A loop phenylalanine, set in a short run of hydrophobic residues with charged side chains nearby, was the most distinctive feature of this site on a bacterial DUF2147 domain-containing protein. All structures and effects described here came from computation, not from experiment.

Target sequence: MKKINFYWIFIIIISESIFASEATLLGYWLTSESIVQIKHCENELCAQIEYIFVKEGVDPKSILDSNNTNPELQSRSLIGINLFEGFKKDIDVNKSIKGGRIYSPKEGKFFKAKLSLLKNGDLKVEGCVLFICDGEEWKPLIVTINPDGSHTAVLKNATE

Starting minibinder, 64 residues: MAVVRPRRNDDTDDDYIEIDLPDGSTIYLEEDDDGDAYLIYVDPDGDAYLYDLGRGRLLYRRRR

Backbone model:
């Protein structure tokens, strides 16, 4: 059952020009192997890994940042790390978002990042070296906490 | 004769070196702010190869 507060709808419309650039990116996103939350971390955006898809019987927290080029970081869990660096608040989501970096757990290092909000609401997330870019499209999620404390995630753009 | 051109990436403000080879291929050399060195080779047909020089491995290949 959805509850829509008309007061909230009014506030969203009035303030959309102030928040729309950056606020559109906030929330939960489905990647190929994880669920990531984009949120504010002080003066920057961060993208925190919240969940990792693993085989039955494997603890998601046991998946470590073992490829990190810094040996002191290799024993940390991938759950909870921040994938973004250097993305300031003043982001124009109508353009390709540059100037920040993205961490690749596969390569164990940061690359120059390019973020592009697609018309379908997906976020194209790329790491780049000069003109060579590679990445994936993150799909927006709605995350609900169930009465028993478990979490349900559904695709935001799914037809109701 | 190879032609070596210092360049600046307008999008990232990073410096790189472009080397134009006689066969029509091009080499790009970049060192990022963390000191990681990369080489991009573009052959005369437009196929591109990205190498991580510190690891001596191919990271990416795209056929045009």
């Amino acid at each position: 059952m959805k509850k829509i507060n008309f007061y909230w709808i009014f506030i969203i419309i009035i303030s959309e020009s102030i928040f729309a650039s950056e606020a559109t990116l906030l929330g939960y996103w489905l990647t190929s192997e994880s669920i990531v939350q984009i949120k504010h971390c002080e003066n920057e955006l961060c993208a925190q890994i919240e969940y990792i898809f693993v085989k039955e019987g494997v603890d998601p927290k046991s998946i470590l940042d073992s490829n990190n080029t810094n040996p002191e970081l290799q024993s940390r869990s991938l759950i909870g790390i921040n994938l973004f660096e250097g993305f300031k608040k003043d982001i124009d989501v109508n353009k390709s978002i540059k100037g920040g970096r993205i961490y690749s757990p596969k390569e164990g290092k940061f690359f120059k990042a390019k973020l592009s909000l697609l018309k379908n609401g997906d976020l194209k997330v790329e790491g780049c070296v000069l003109f060579i870019c590679d990445g994936e499209e993150w799909k927006p999620l709605i995350v609900t906490i169930n009465p028993d404390g478990s979490h349900t995630a559904v695709l935001k753009n799914a037809t109701e | 004769m190879a032609v070596v051109r210092p360049r600046r990436n307008d999008d990232t403000d990073d410096d790189y070196i472009e080397i134009d080879l006689p066969d029509g291929s091009t080499i790009y050399l970049e060192e990022d702010d963390d000191g990681d060195a990369y080489l991009i080779y573009v052959d005369p047909d437009g196929d591109a190869y990205l190498y991580d020089l510190g690891r001596g491995r191919l990271l990416y290949r795209r056929r045009r």

That phenylalanine was the target's F131, and its hydrophobic neighbours were V129, L130 and I132. Each mutant was made from, and compared with, the working design, meaning the best one so far. All edits were in the binder.

The first mutant was Y28W/Y38Q/R55W. Y28 had rested against target F131 and Y38 against target F111 and V129, while R55 had bonded to both the side chain and backbone of target E107. With these edits, predicted binding weakened sharply. The complex could not be modelled reliably, so lost ring packing, a lost salt bridge and added bulk all remained possible causes.

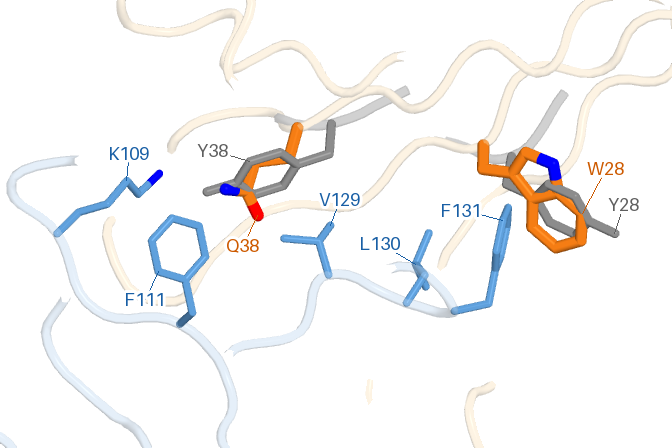
Y38Q and Y28W near target K109, F111 and V129 to F131, with old side chains gray, new ones orange and target residues blue. Here and below, any dashes link polar atoms that lie close in one sampled model; the text goes by what most predictions agree on, which may be fewer bonds.

D14W/I40V/Y60H changed an aspartate paired with target K112, an isoleucine touching target V129 through I132, and a tyrosine lying against target I132 and D134. The modelled interface was plausibly far less stable, and no dependable pose emerged. Removing the charge or trimming the central isoleucine may have hurt, but the effects could not be separated.

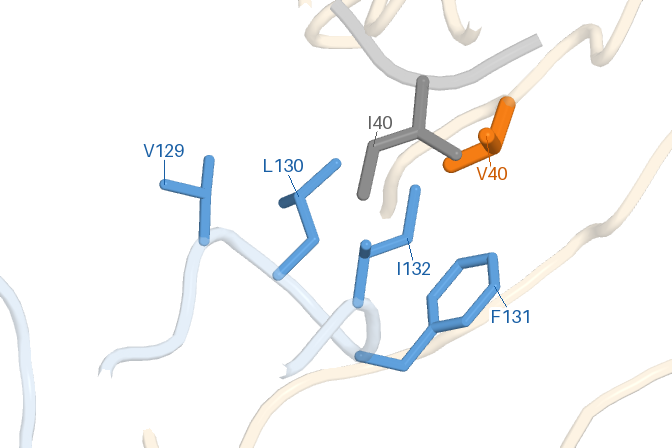
I40V beside target V129, L130, F131 and I132.

In A2R/Y60R, the loop alanine had made no lasting contact, whereas Y60 had met target I132 and D134. The computed verdict for binding was impairment, with the binder's placement left uncertain. Arginine could in principle pair with the target's aspartate, but it may have covered the isoleucine less well than a ring did.

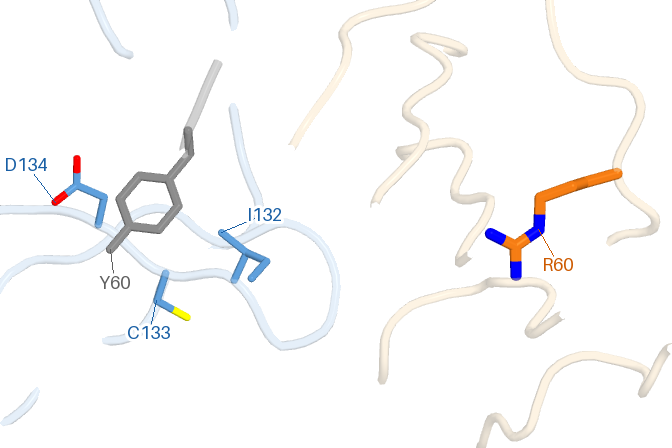
Y60R laid onto the earlier design's pose, near target I132, C133 and D134.

D11S/Y16Q replaced an aspartate bridged to target K98 and a tyrosine leaning on target L130. This mutant was predicted to be a worse binder than the working design. It gave no trustworthy pose, though a flexible, polar glutamine seemed a poorer partner for leucine than an aromatic ring.

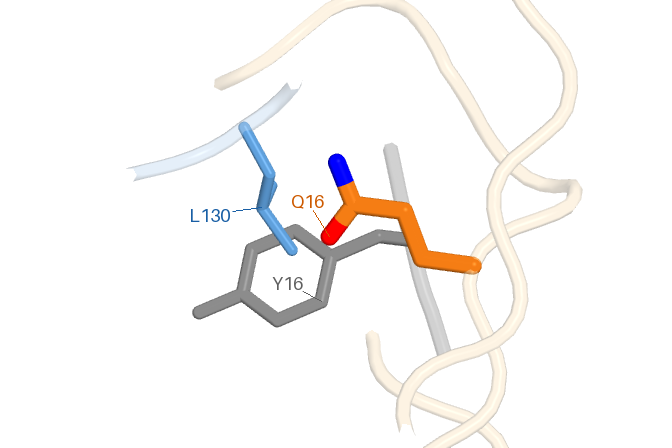
Y16Q beside target L130.

I40W/R55H altered the isoleucine facing the target's hydrophobic run and the arginine holding target E107. With this pair, predicted binding fell steeply, and the new contacts could not be established. Tryptophan may have been too large for so central a position, and histidine, shorter and mostly neutral, would hardly reproduce arginine's salt bridge.

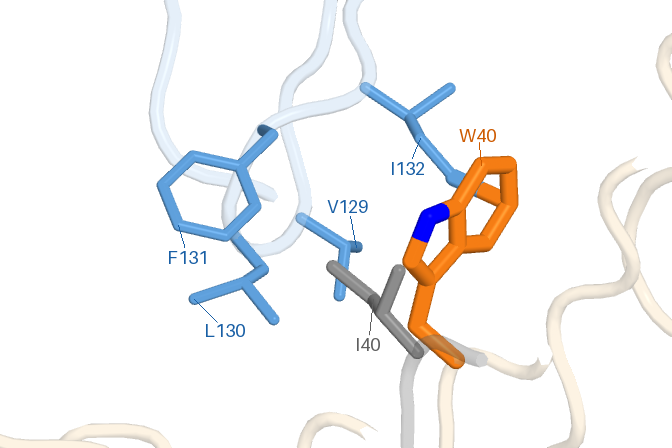
I40W beside target V129, L130, F131 and I132.

Y28R/Y38F exchanged the tyrosine on target F131 and the one on target F111 and V129. The computed interface was plausibly much less stable, with no well-defined arrangement of the partners. Phenylalanine kept the ring at binder position 38, so suspicion fell on the missing hydroxyl, the new charge beside target F131, or both.

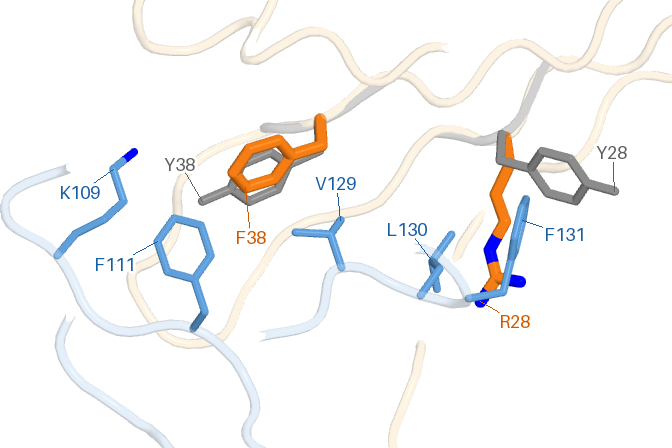
Y38F and Y28R laid onto the earlier design's pose, near target K109, F111 and V129 to F131.

In D52M/R57M, the original residues had formed salt bridges with target K109 and E107, respectively. The predicted verdict was essentially no change, and the starting design stayed in place. M52 lay against target K109, M57 only grazed target E107, and binder E30 gained a hydrogen bond to the backbone of target L130. Either these contacts compensated, or the bridges had contributed little, as is common for ion pairs exposed to water.

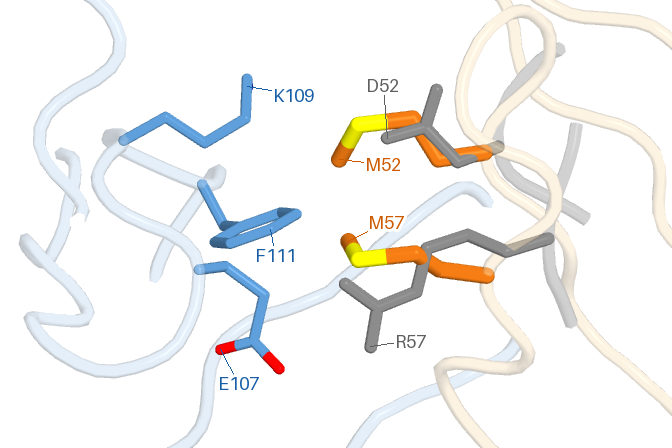
D52M and R57M near target E107, K109 and F111.

E30Y/R57K changed a glutamate resting on target L130 and the arginine paired with target E107. This mutant was predicted to bind better and became the working design. Y30 reached both V129 and L130 of the target, while K57 kept the salt bridge. Binder T12 traded packing against target K112 for a backbone hydrogen bond, and packing was lost between binder D36 and target K109 and between binder I40 and target V129. A ring probably suited the hydrophobic run better than a carboxylate, although E30Y was never tested alone.

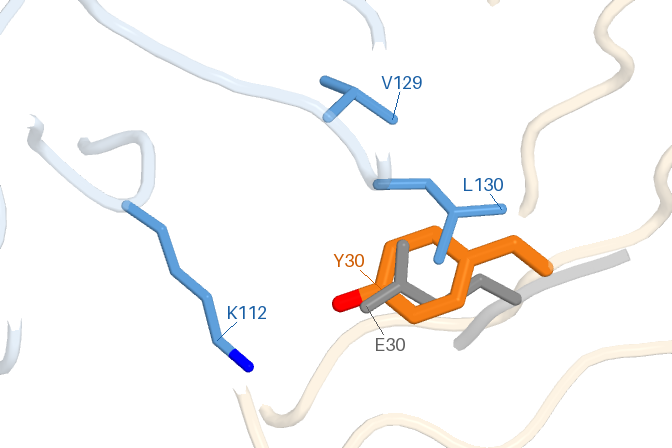
E30Y near target K112, V129 and L130.

D11E/Y28F/I40D involved the aspartate bridged to target K98, the tyrosine on target F131 and the isoleucine against target L130, F131 and I132. With these edits, predicted binding weakened. E11 kept the bridge and F28 touched target L130 as well as F131, but D40 retained only target I132. Target F131 also lost binder V42 and gained binder Y16. The likeliest cost was placing a charged aspartate among nonpolar side chains.

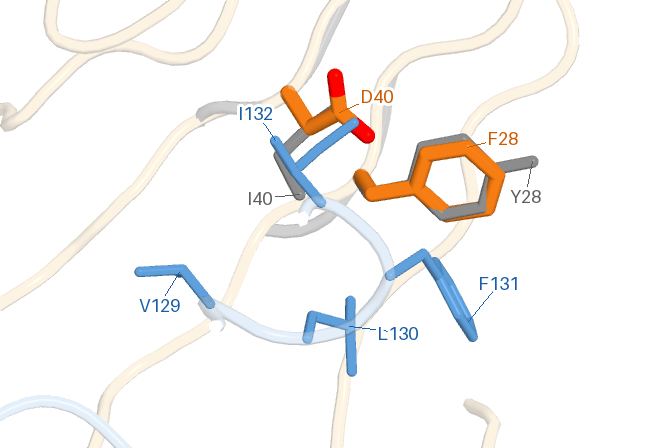
I40D and Y28F beside target V129, L130, F131 and I132.

In N9S/L50Y, the asparagine had only brushed target L130, while the leucine had nestled against target V129 and I132. The modelled interface was plausibly far less stable, and the binder could not be placed with confidence. Tyrosine may have overfilled a space suited to leucine, though a contribution from N9S could not be excluded.

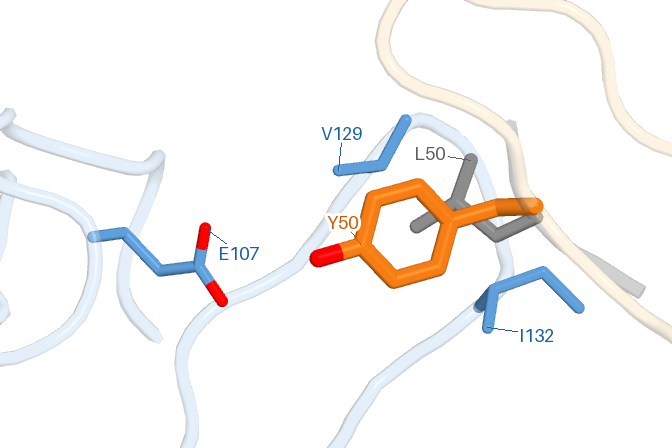
L50Y near target E107, V129 and I132.

D52R/L59H reversed the charge paired with target K109 and replaced a leucine in faint contact with target E107 and F111. The computed verdict was no real change, and the edits were not kept. R52 bridged to target E107 as binder R55 and K57 lost their bridges to it, and binder D32 and D34 picked up target K109. H59 found no steady partner. This charged region appeared able to swap partners at little cost.

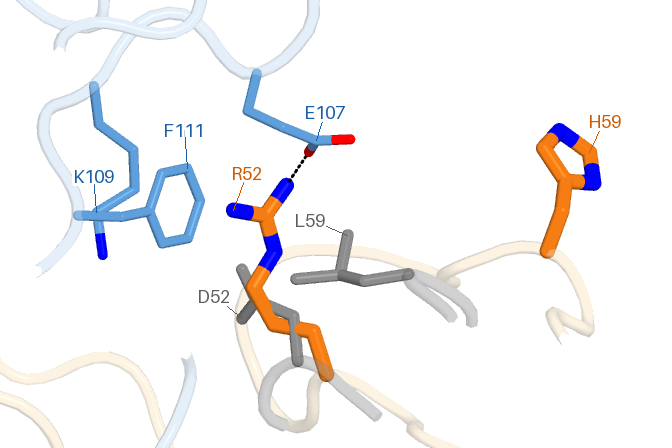
D52R and L59H near target E107, K109 and F111.

Y28N/Y60H replaced the tyrosine on target F131 and the one on target I132 and D134. The mutant was a better predicted binder than the working design and took its place. N28 still touched target F131, and H60 preserved the old packing while adding a hydrogen bond to target D134. Binder N9 now lay against target L130 and bonded to its backbone, and binder Y16 reached target F131. The smaller side chains may have allowed a closer fit. Y60H had also been part of a much poorer mutant, which suggested that its companions there, D14W and I40V, were the likelier problem.

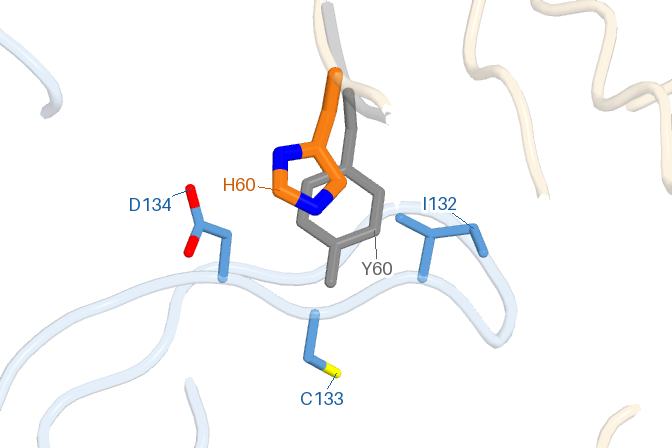
Y60H near target I132, C133 and D134.

L50F/D52T changed the leucine on target V129 and I132 and an aspartate that by then only skimmed target K109. With this pair, predicted binding weakened greatly. F50 kept target I132 but lost V129, and T52 made no lasting contact. Binder H60 came off target I132, and binder Y38 and K57 lost their bonds to target K109 and E107, respectively. New salt bridges from binder D32 and D33 evidently did not compensate. As with L50Y, a ring seemed to fit poorly here.

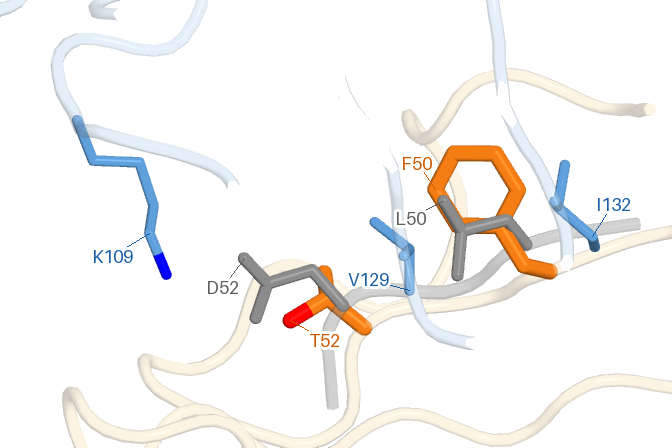
L50F and D52T near target K109, V129 and I132.

Before D11H/D14E/Y38H, D11 had paired with target K98 and K114, D14 had paired with target K112, and Y38 had bonded to target K109 while touching V129. The computed interface afterwards was plausibly much less stable, and its geometry was unresolved. Every mutant that replaced Y38 had fared very badly, but the extra length of glutamate at binder position 14, or the histidine at 11, could also have mattered.

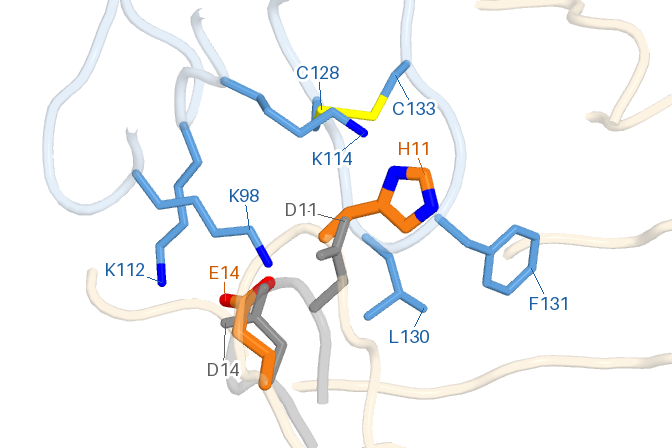
D11H and D14E near target K98, K112, K114, C128, L130, F131 and C133.

In D32E/R62I, the aspartate had lacked a steady partner, while the arginine had donated a hydrogen bond to the backbone of target F131. The predicted verdict was severe impairment. Neither new residue held on to the target, and binder H60 lost its contact with target I132. Isoleucine's side chain cannot donate a hydrogen bond, which made R62I the more probable cause.

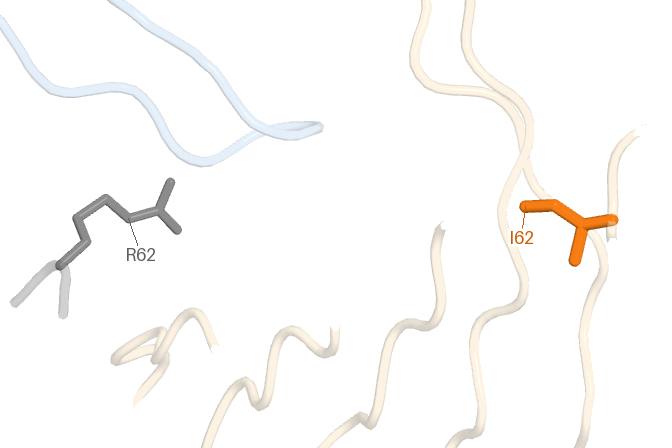
R62I with the old binder laid onto the new pose and no target residue close enough to be drawn.

D11N/D32S/R55K changed the aspartate bridged to target K98 and K114, another with no regular contact, and the arginine on target E107. This mutant was predicted to be a better binder and was carried forward as the working design. N11 gave up the salt bridges for a hydrogen bond to the backbone of target L130, S32 stayed free, and K55 reproduced the arginine's contacts. Binder T12, D14 and D36 gained packing against target L130, K112 and K109, respectively. The neutral amide may have let its loop settle closer to the hydrophobic run, but no edit could be credited alone.

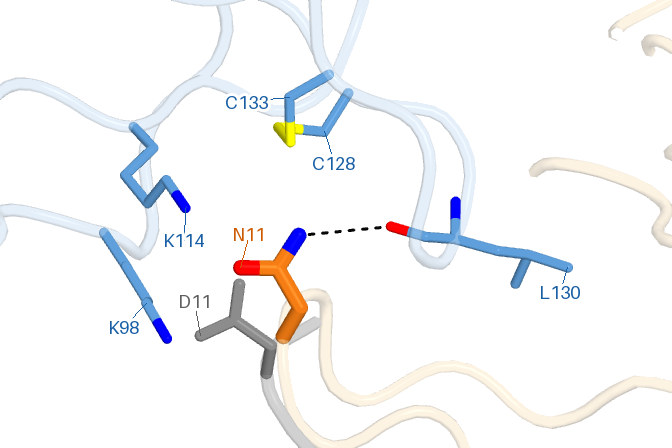
D11N near target K98, K114, C128, L130 and C133.

D14Y/V42F/R62P replaced the aspartate paired with target K112, a valine against target F131, and the arginine that bonded to the backbone of target F131 and touched I132. With these edits, predicted binding dropped sharply, leaving no credible pose to inspect. The loss matched earlier mutants at binder positions 14 and 62, and proline may also have disrupted its strand, or phenylalanine crowded the target loop.

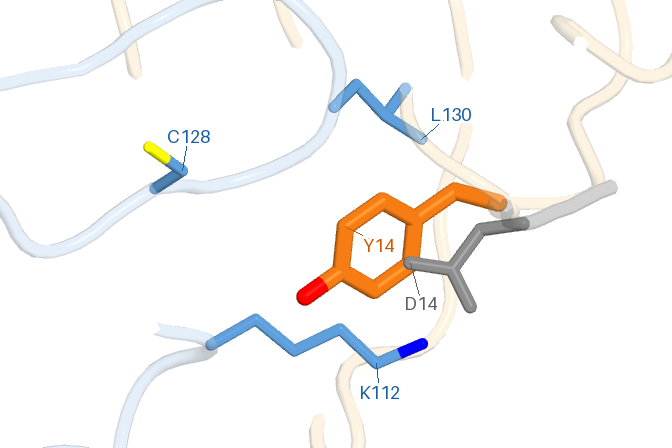
D14Y laid onto the earlier design's pose, near target K112, C128 and L130.

In D36Y/K57S, the aspartate had lain against target K109 in a salt bridge, and the lysine had paired with target E107. The modelled interface was plausibly less stable. Y36 still touched target K109 and bonded to target T69, but S57 had no steady contact and both bridges were gone. Binder I40 regained target V129, while binder D14, L50 and K55 each lost some contact. Since an earlier mutant had shed the bridge at position 57 without apparent harm, losing the charge at 36 seemed the likelier cause.

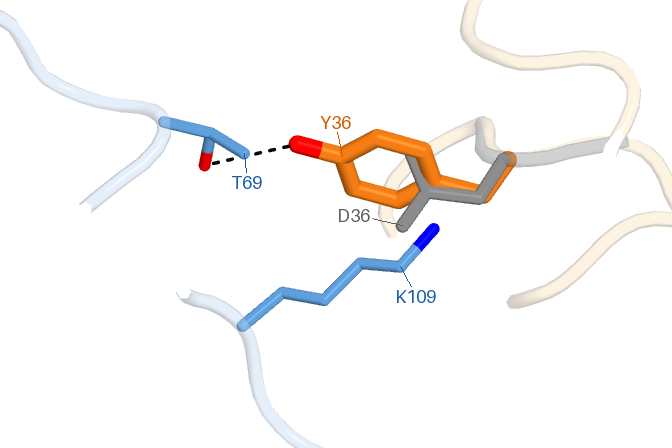
D36Y near target T69 and K109.

The best design overall was the one reached with D11N/D32S/R55K, which also carried E30Y/R57K and Y28N/Y60H. It was predicted to bind far better than the start, and its interface was modelled with confidence.

Final sequence: MAVVRPRRNDNTDDDYIEIDLPDGSTINLYESDDGDAYLIYVDPDGDAYLYDLGKGKLLHRRRR

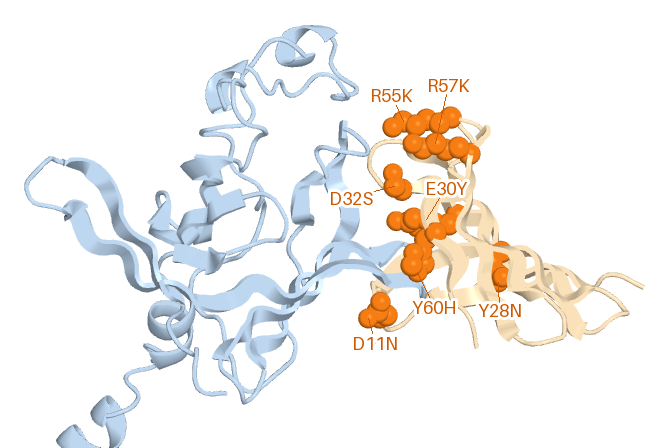
The whole final complex, with the target pale blue, the binder pale orange and side chains that differ from the start shown as orange spheres.

The predictions favored a closely fitted, largely nonpolar surface against target V129 to I132. On the binder, that meant aliphatic side chains at I40, V42 and L50, with tyrosines at 16, 30 and 38, the last also bonding to target K109. Position 28 did not need a ring, since asparagine served. The favored design also hydrogen-bonded to the target loop's backbone, with binder N9 and N11 reaching L130 and binder R62 reaching F131, while binder H60 bonded to target D134.

Around that core, the predictions favored aspartates at binder positions 14 and 36, facing target K112 and K109, and accepted lysines at 55 and 57 opposite target E107. The charges at binder positions 11, 52 and 57 appeared dispensable. The changes to avoid were large rings at 40, 42 or 50, a charge or shorter side chain at 40, and replacement of D14, Y38 or R62. Because every mutant combined several edits, each of these preferences remained an inference.